Designing a minibinder against a gammaproteobacterial DUF2288 protein

The starting design was a 66-residue helical minibinder, and its target was a DUF2288 domain-containing protein from Gammaproteobacteria. Every structure and binding outcome described here was predicted by computer, and none was measured experimentally.

Target sequence: MTGSDETLYAKLLGETAAIGWAELQPFFARGALLWVAPALDLVEVAQAVAEDDGEKVGAWMRGGALGKIEDALAEDLVARDPPLWAVVVAPWVLVQERDLGQGARH

Starting design: QSVRDFSIDELKELWDDIVDVLMDGEPEGEYPSTVADIEEYLKVFDERGLTPLVIIVRALLEWRNQ

The two are predicted to dock like this:
Amino acid sequence: MTGSDETLYAKLLGETAAIGWAELQPFFARGALLWVAPALDLVEVAQAVAEDDGEKVGAWMRGGALGKIEDALAEDLVARDPPLWAVVVAPWVLVQERDLGQGARH
Amino acid sequence: QSVRDFSIDELKELWDDIVDVLMDGEPEGEYPSTVADIEEYLKVFDERGLTPLVIIVRALLEWRNQ
């Protein structure tokens, strides 16, 4: 378990793509996108989804830190076209905005 | 027409078809949708500097092979 957890984390980290909203459109159209708040570690969330950790995932969704991308957010992403991270945990694609809490700190 | 000659709009349409094939598991539509076709398209994406798309498609292919 412990070794598998570290291996899965590293695998998901390596499968994290730097991408824009235009390329995510087909996933949005299918309802497959999950938005991850900037305060969370995207790969940690992806790992929890991959492991079917309903308690962690449920808590994040209830708290608003993880959820489907609604029309208002999608309109904002179209207008701003910010740099995004995406990682596939099929049938989901988890998405997080880049640089909000990293190299481009306020 | 060679995929290497595709415009951005044509590549976007190809991208939509690839996602449809991999997410639905049904090779329908007007484009060839086999795994062999997708591997050829990944080479074109890579040559055009679209490495993030390659990353995503490979993760979807892995999922489909489970």
């Amino acid at each position: 378990m412990t070794g598998s957890d570290e291996t899965l984390y590293a695998k998901l980290l390596g499968e994290t793509a730097a991408i824009g909203w235009a390329e995510l459109q087909p996933f949005f159209a299918r309802g497959a996108l999950l938005w991850v708040a900037p305060a969370l570690d995207l790969v940690e969330v992806a790992q929890a989804v991959a492991e079917d950790d309903g308690e962690k995932v449920g808590a994040w969704m209830r708290g608003g830190a993880l959820g489907k991308i609604e029309d208002a957010l999608a309109e904002d992403l179209v207008a701003r076209d910010p740099p995004l991270w995406a990682v596939v945990v099929a049938p989901w694609v988890l998405v997080q905005e880049r640089d909000l809490g990293q190299g481009a700190r306020h | 027409q060679s995929v290497r000659d595709f415009s951005i709009d044509e590549l976007k349409e190809l991208w939509d078809d690839i996602v449809d094939v991999l997410m639905d598991g049904e090779p329908e539509g007007e484009y060839p949708s086999t795994v062999a076709d997708i591997e050829e398209y990944l080479k074109v994406f890579d040559e055009r500097g679209l490495t993030p798309l390659v990353i995503i498609v490979r993760a979807l292919l892995e999922w489909r092979n489970q």

Two binder helices met the target. On helix 1, W15 and V19 lay against target P26 and F27, and W15 hydrogen-bonded to the backbone of target E23. Binder M23 touched target F27 and R30, while D20 and D24 formed salt bridges with that arginine. Helix 3 laid a hydrophobic stripe, from P52 to W63, across a target surface that included A17, A18, F27, V88, A90 and P91. Beside this stripe, binder E62 paired with target K11.

1. The first mutant combined V19G, I56F and E62Q. Binder V19 had touched target P26 and F27, I56 had met target A17, F27 and V88, and E62 had paired with target K11. Predicted binding was greatly diminished, and no reliable pose emerged. Lost packing, crowding by phenylalanine and a missing salt bridge were all plausible causes, but they could not be separated.

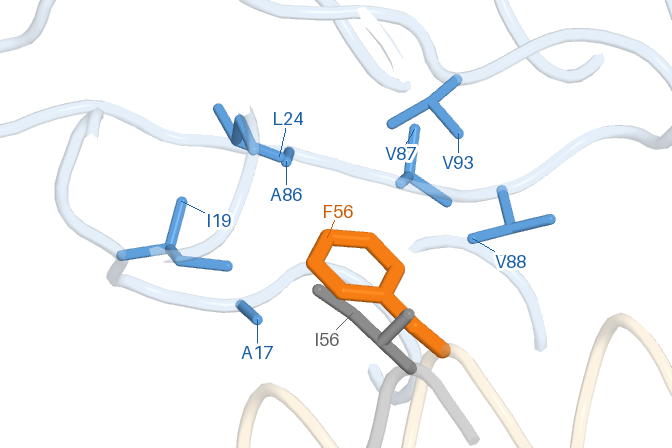
Binder I56F with target residues including A17, I19 and V88; close-ups show the old side chain in gray, the new one in orange and target residues in blue. Throughout, dashed lines are the polar contacts of just the one model drawn; the description keeps to bonds found in a majority of the models.

2. P27G replaced a binder loop proline that had no lasting contact with the target. Against the starting design, predicted binding was about a tie, and the change was not kept. Glycine made no stable contact either, and the loop apparently tolerated the more flexible residue.

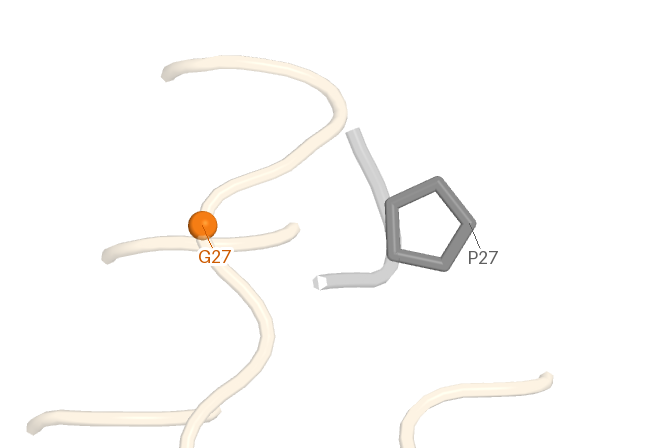
Binder P27G, with the old binder laid onto the new pose and no target residue near enough to draw.

3. S33M changed another binder loop residue with no regular partner on the target. With methionine in the sequence, predicted affinity was higher, and this mutant became the best design so far. M33 also formed no lasting target contact, so the contacts did not explain the gain.

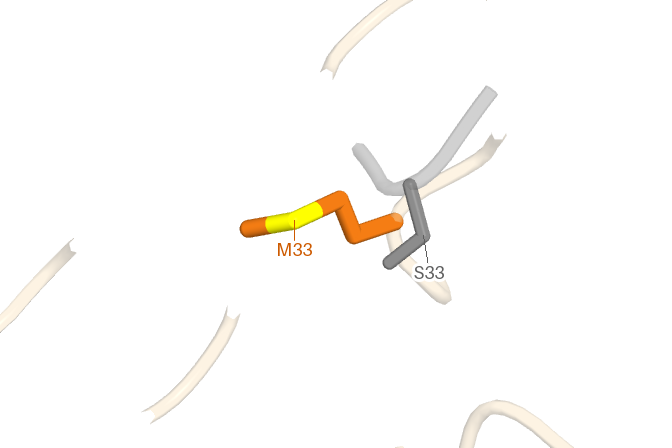
Binder S33M, with no target residue within drawing range.

4. D37N removed a negative charge from binder helix 2, at a position that did not consistently touch the target. The verdict on predicted binding was unfavorable, and D37 stayed. Asparagine gained no target partner. An effect on the binder's own fold or charge was possible, but the contacts offered no explanation.

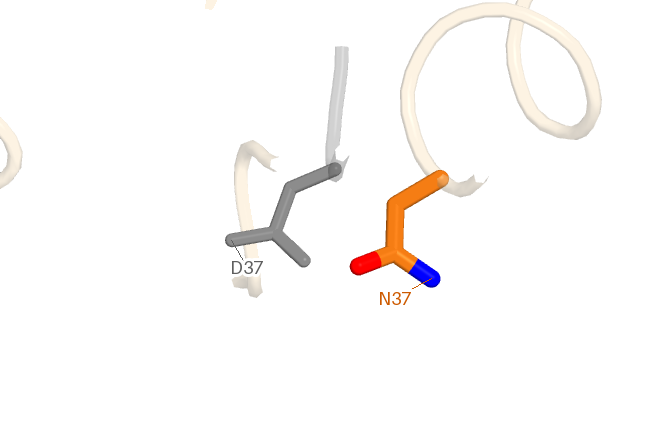
Binder D37N, too far from the target for any of its residues to be drawn.

5. K43E reversed a charge on binder helix 2, where the lysine had no persistent target contact. Set against the best design so far, the mutant was predicted to be a roughly equivalent binder and was not adopted. Glutamate likewise found no partner, suggesting that the sign of this charge mattered little.

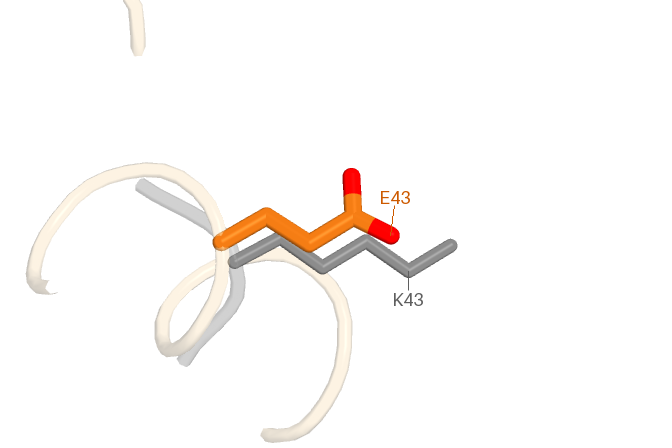
Binder K43E, with no target residue close enough to show.

6. The next mutant carried I55F, at a binder helix 3 position that had rested against target E15 and A17. Modelled binding was sharply diminished, and the mutant could not be placed with confidence. The longer, rigid aromatic side chain may not have fitted a space that suited isoleucine, even though both are hydrophobic.

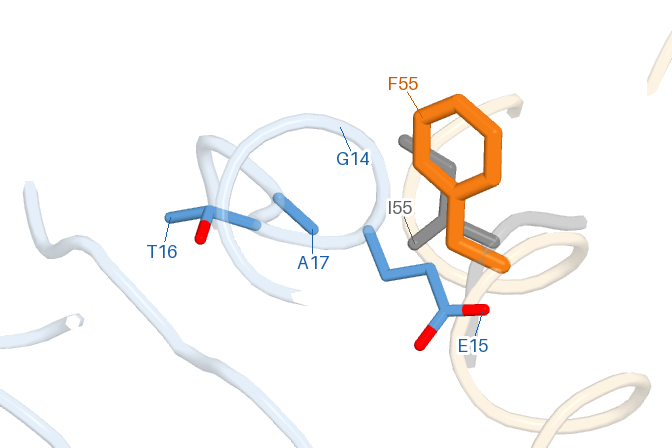
Binder I55F beside target G14, E15, T16 and A17.

7. V19E, L60G and E62R came together. Binder V19 had contacted target P26 and F27, L60 had lain against target F27 and V88, and E62 had bridged to target K11. In predicted binding, the best design so far held a large advantage, and the mutant had no dependable pose. Each change carried a possible cost: a charge on a nonpolar patch, a lost hydrophobic side chain, and an arginine facing a lysine. Their shares remained unknown.

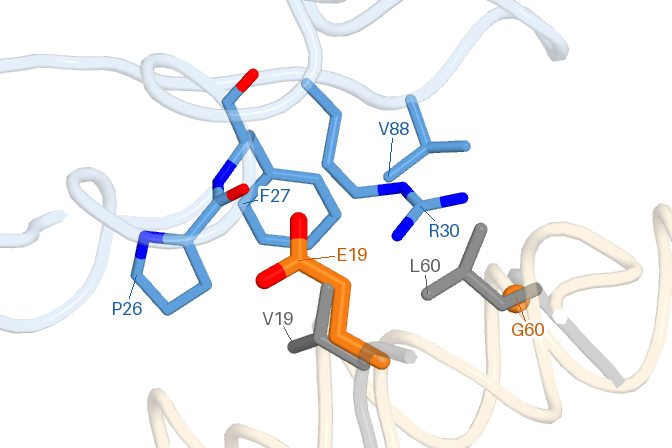
Binder V19E and L60G near target P26, F27, R30 and V88, with the mutant laid onto the earlier design's pose.

8. V19L enlarged the binder helix 1 residue that sat against target P26 and F27. Once leucine was in place, expected affinity was lower, so valine stayed. Leucine touched the same target residues, which left the loss unexplained by contacts alone. The compact valine probably matched the shape of this surface better.

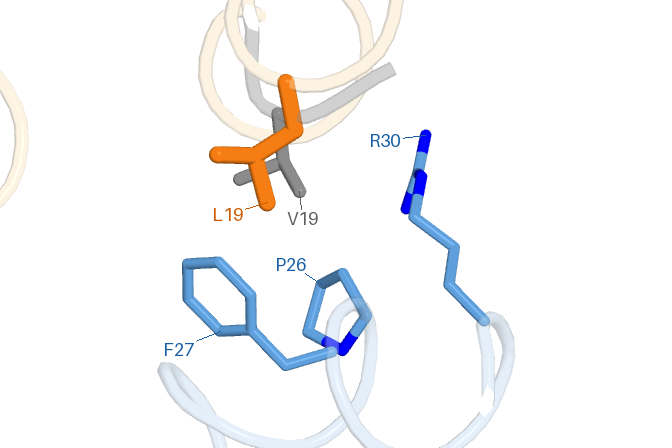
Binder V19L with target P26, F27 and R30.

9. M23L altered the binder helix 1 residue that leaned on target F27 and R30. The computed binding verdict was neutral, and methionine was retained. Leucine kept both partners. Elsewhere, binder W15 gained contact with target P26, D16 formed a salt bridge with target R30, and D20 packed against that arginine, while P52 lost target A18. Position 23 seemed to accept either of these similarly sized hydrophobic residues, and the added contacts brought no net benefit.

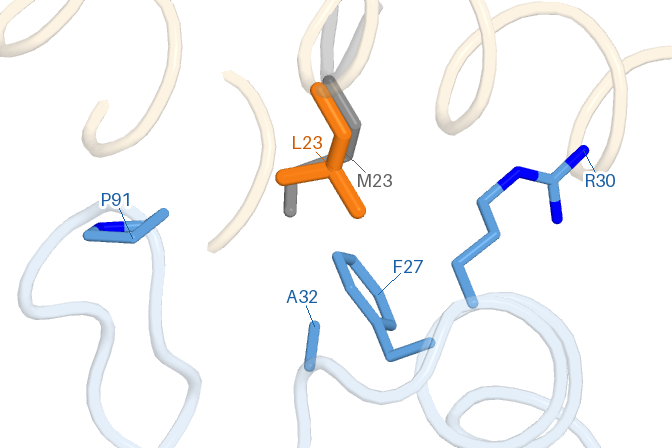
Binder M23L among target F27, R30, A32 and P91.

10. P52V replaced the proline early in binder helix 3, which touched target A18 and I19 in the best design so far. The mutant was predicted to be a far weaker binder, with no trustworthy pose. Proline restricts the backbone and often suits the start of a helix, so it may have supplied local geometry as well as packing.

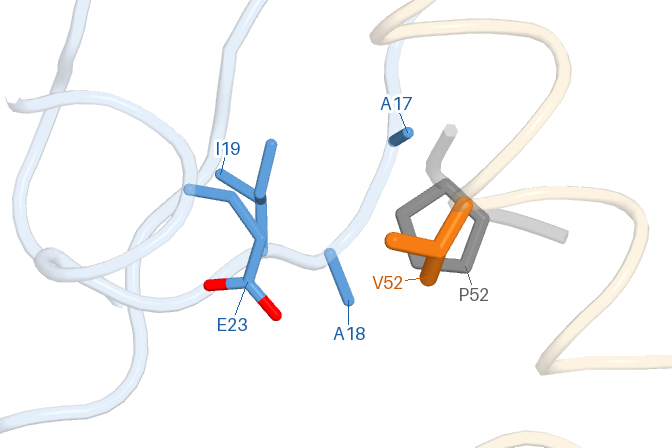
Binder P52V with target A17, A18, I19 and E23.

11. P52W, E62M and W63M were examined together on binder helix 3. The old residues had respectively touched target A18 and I19, paired with K11, and rested on A90. Predicted binding was greatly diminished, and the binder's placement was uncertain. The loss fitted the earlier result at position 52, but removing the salt bridge or the large ring at 63 could also have contributed.

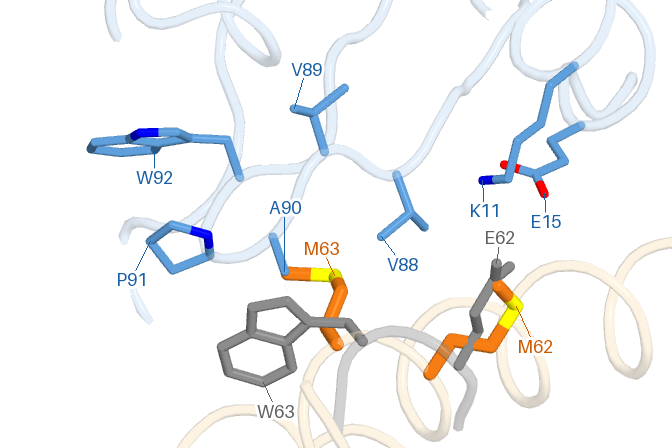
Binder W63M and E62M near target K11, E15, A90 and P91, with the mutant laid onto the earlier design's pose.

12. This mutant joined D16E, V19T and L60M. Binder D16 had only grazed target P26, V19 had covered target P26 and F27, and L60 had met target F27 and V88. The advantage in predicted binding went to the best design so far. Binder E16 now packed against P26, T19 kept only F27, and M60 kept both partners. Among other shifts, binder K12 paired with target E23, while W15 lost its hydrogen bond to that residue. A polar threonine on a nonpolar patch was one possible cause, though it was not tested alone.

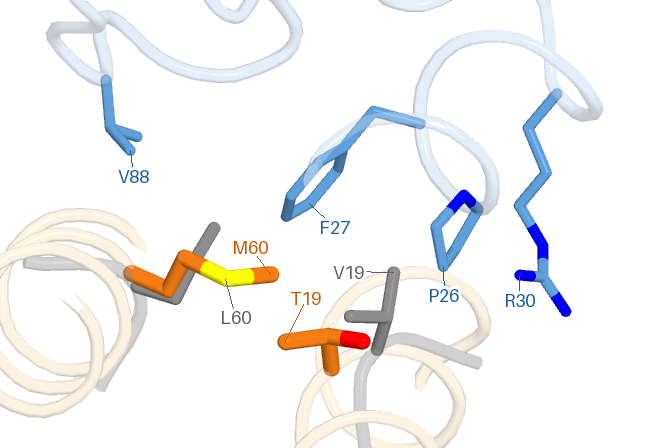
Binder V19T and L60M with target P26, F27, R30 and V88.

13. E62Y replaced the binder glutamate that bridged to target K11 while lying near the like charge of target E15. With tyrosine there, computed affinity was lower, and glutamate stayed. Tyrosine lay against K11 without the salt bridge, and binder W63 gained contact with target V88. The attraction to lysine was probably worth more than relief from the neighboring negative charge.

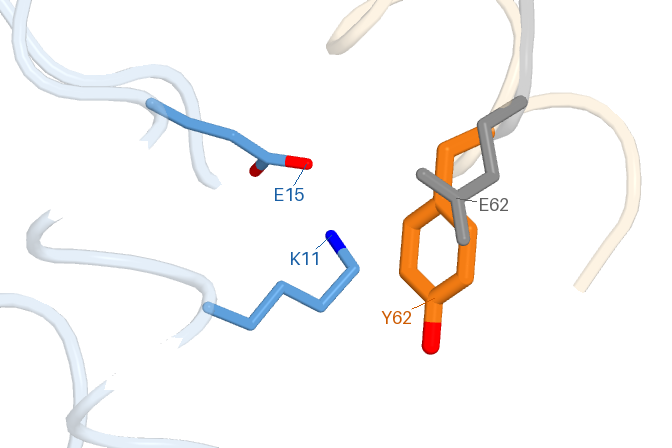
Binder E62Y beside target K11 and E15.

14. L60V shortened the binder helix 3 side chain that reached target F27 and V88. The verdict on modelled binding was strongly unfavorable. Valine still touched V88 but no longer reached F27, and a new contact between binder W63 and target V88 did not compensate. Losing the aromatic partner was a likely cause, perhaps compounded by valine's lower preference for helices.

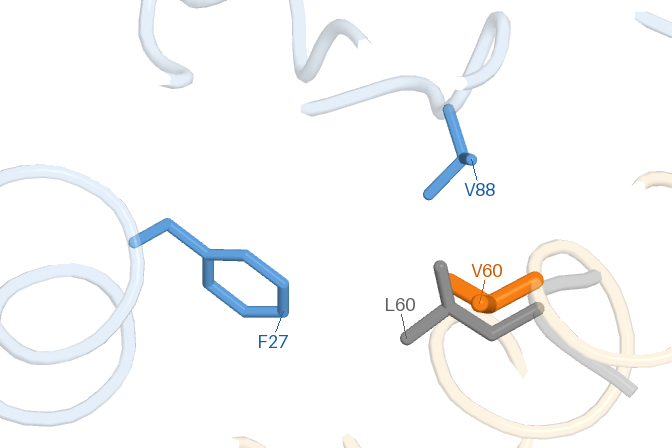
Binder L60V with target F27 and V88.

15. D16M, D24E and L53S were made at once. Binder D16 had brushed target P26, D24 had formed a salt bridge with target R30, and L53 had lain against target E23. Compared with the best design so far, this was predicted to be a much weaker binder, and no convincing pose was found. The longer acid may have misaligned the salt bridge, or serine may have removed useful packing, but no change could be singled out.

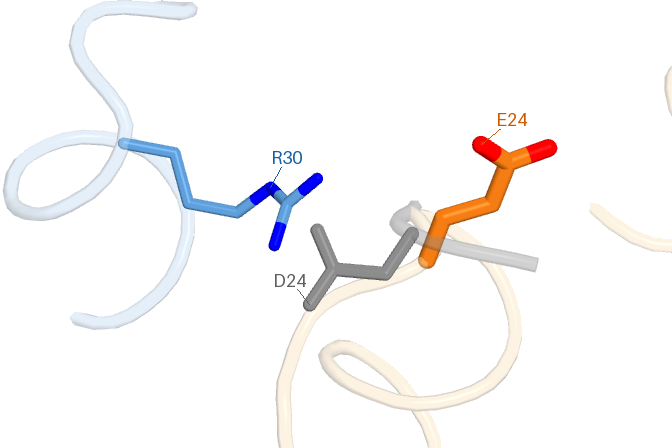
Binder D24E beside target R30.

16. D16V put a small hydrophobic residue on binder helix 1, where aspartate had made only glancing contact with target P26. Predicted binding was enhanced, and D16V joined S33M in the best design so far. Valine packed against P26. Binder W15 traded its backbone hydrogen bond for packing against target E23 and lost target F27, while W63 gained target P91. A nonpolar side chain probably suited the proline ring better than a carboxylate, which is costly to shield from water.

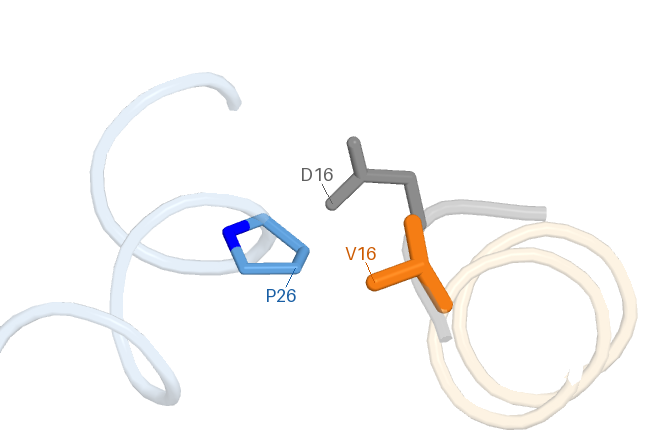
Binder D16V beside target P26.

17. The next mutant combined W15Y, E30P and L42I. Binder W15 had rested against target E23, whereas E30, in a binder loop, and L42, on helix 2, had no lasting target contacts. In predicted binding the advantage went to the mutant, and all three changes were carried forward. Y15 both packed against E23 and hydrogen-bonded to its backbone, while P30 and I42 found no target partners. Binder L53, I56 and L60 lost contact with target E23, A17 and V88, respectively. The restored hydrogen bond may have helped, as may a loop stiffened by proline, but the credit could not be divided.

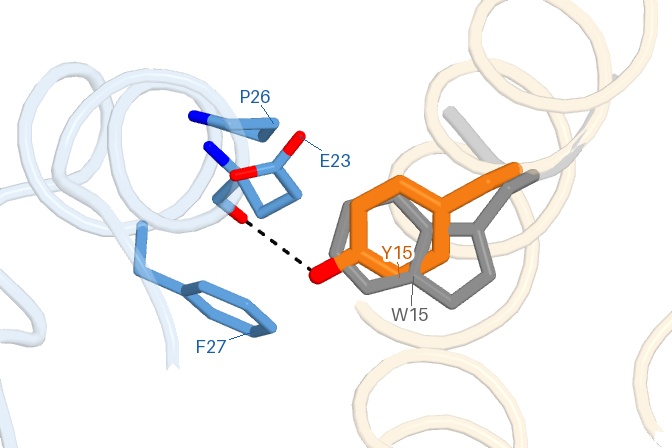
Binder W15Y with target E23, P26 and F27.

18. Y15E replaced the binder tyrosine that lay against target E23 and hydrogen-bonded to its backbone. With glutamate in the sequence, predicted affinity was far lower, and tyrosine stayed. The new side chain only skimmed target E23, P26 and F27. Binder V19 lost target P26 and P52 lost target A18, although M23, L53 and L60 gained contacts. A charged glutamate has neither a ring nor a side-chain hydrogen-bond donor, and it may also have been repelled by target E23.

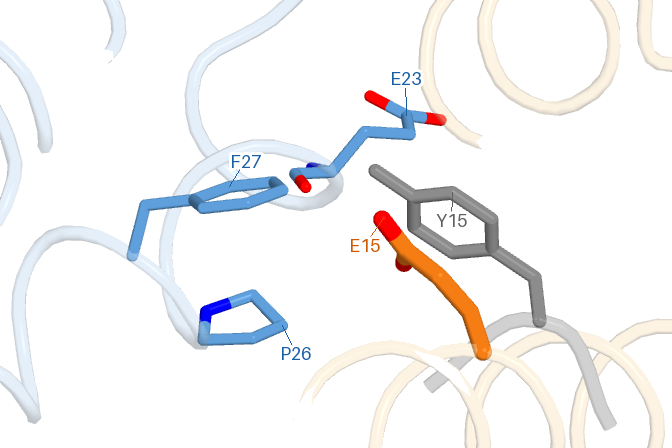
Binder Y15E with target E23, P26 and F27.

The best design overall was mutant 17, which carried W15Y, D16V, E30P, S33M and L42I. It was predicted to bind far better than the starting design, and its interface was modelled with confidence.

Final design: QSVRDFSIDELKELYVDIVDVLMDGEPEGPYPMTVADIEEYIKVFDERGLTPLVIIVRALLEWRNQ

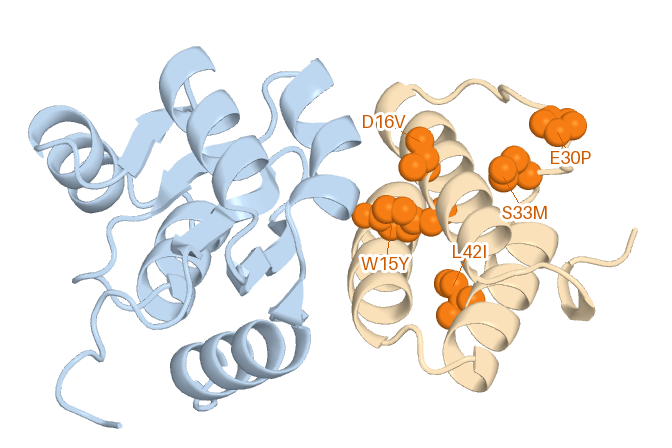
The whole final complex, with the target in pale blue, the binder in pale orange and the side chains that differ from the start as orange spheres.

Taken together, the predictions favored a closely fitted hydrophobic surface around target P26, F27 and V88. On binder helix 1, this meant valine at 16 and 19, methionine or leucine at 23, and an aromatic hydrogen-bond donor at 15, facing target E23. On helix 3, it meant proline at 52, isoleucine at 55 and a leucine at 60 long enough to reach target F27. Binder I56, A59 and W63 completed this surface, although none was changed alone. Away from the interface, methionine at 33 was favored for reasons the contacts did not reveal.

Around the hydrophobic center, the final model paired opposite charges: binder K12 with target E23, D20 and D24 with target R30, and E62 with target K11. Only the last was probed by a single change, which favored keeping the acid. The predictions argued against extra bulk at 19 or 55, a shorter side chain at 60, replacing the proline at 52, asparagine at 37, and an acid in place of the ring at 15.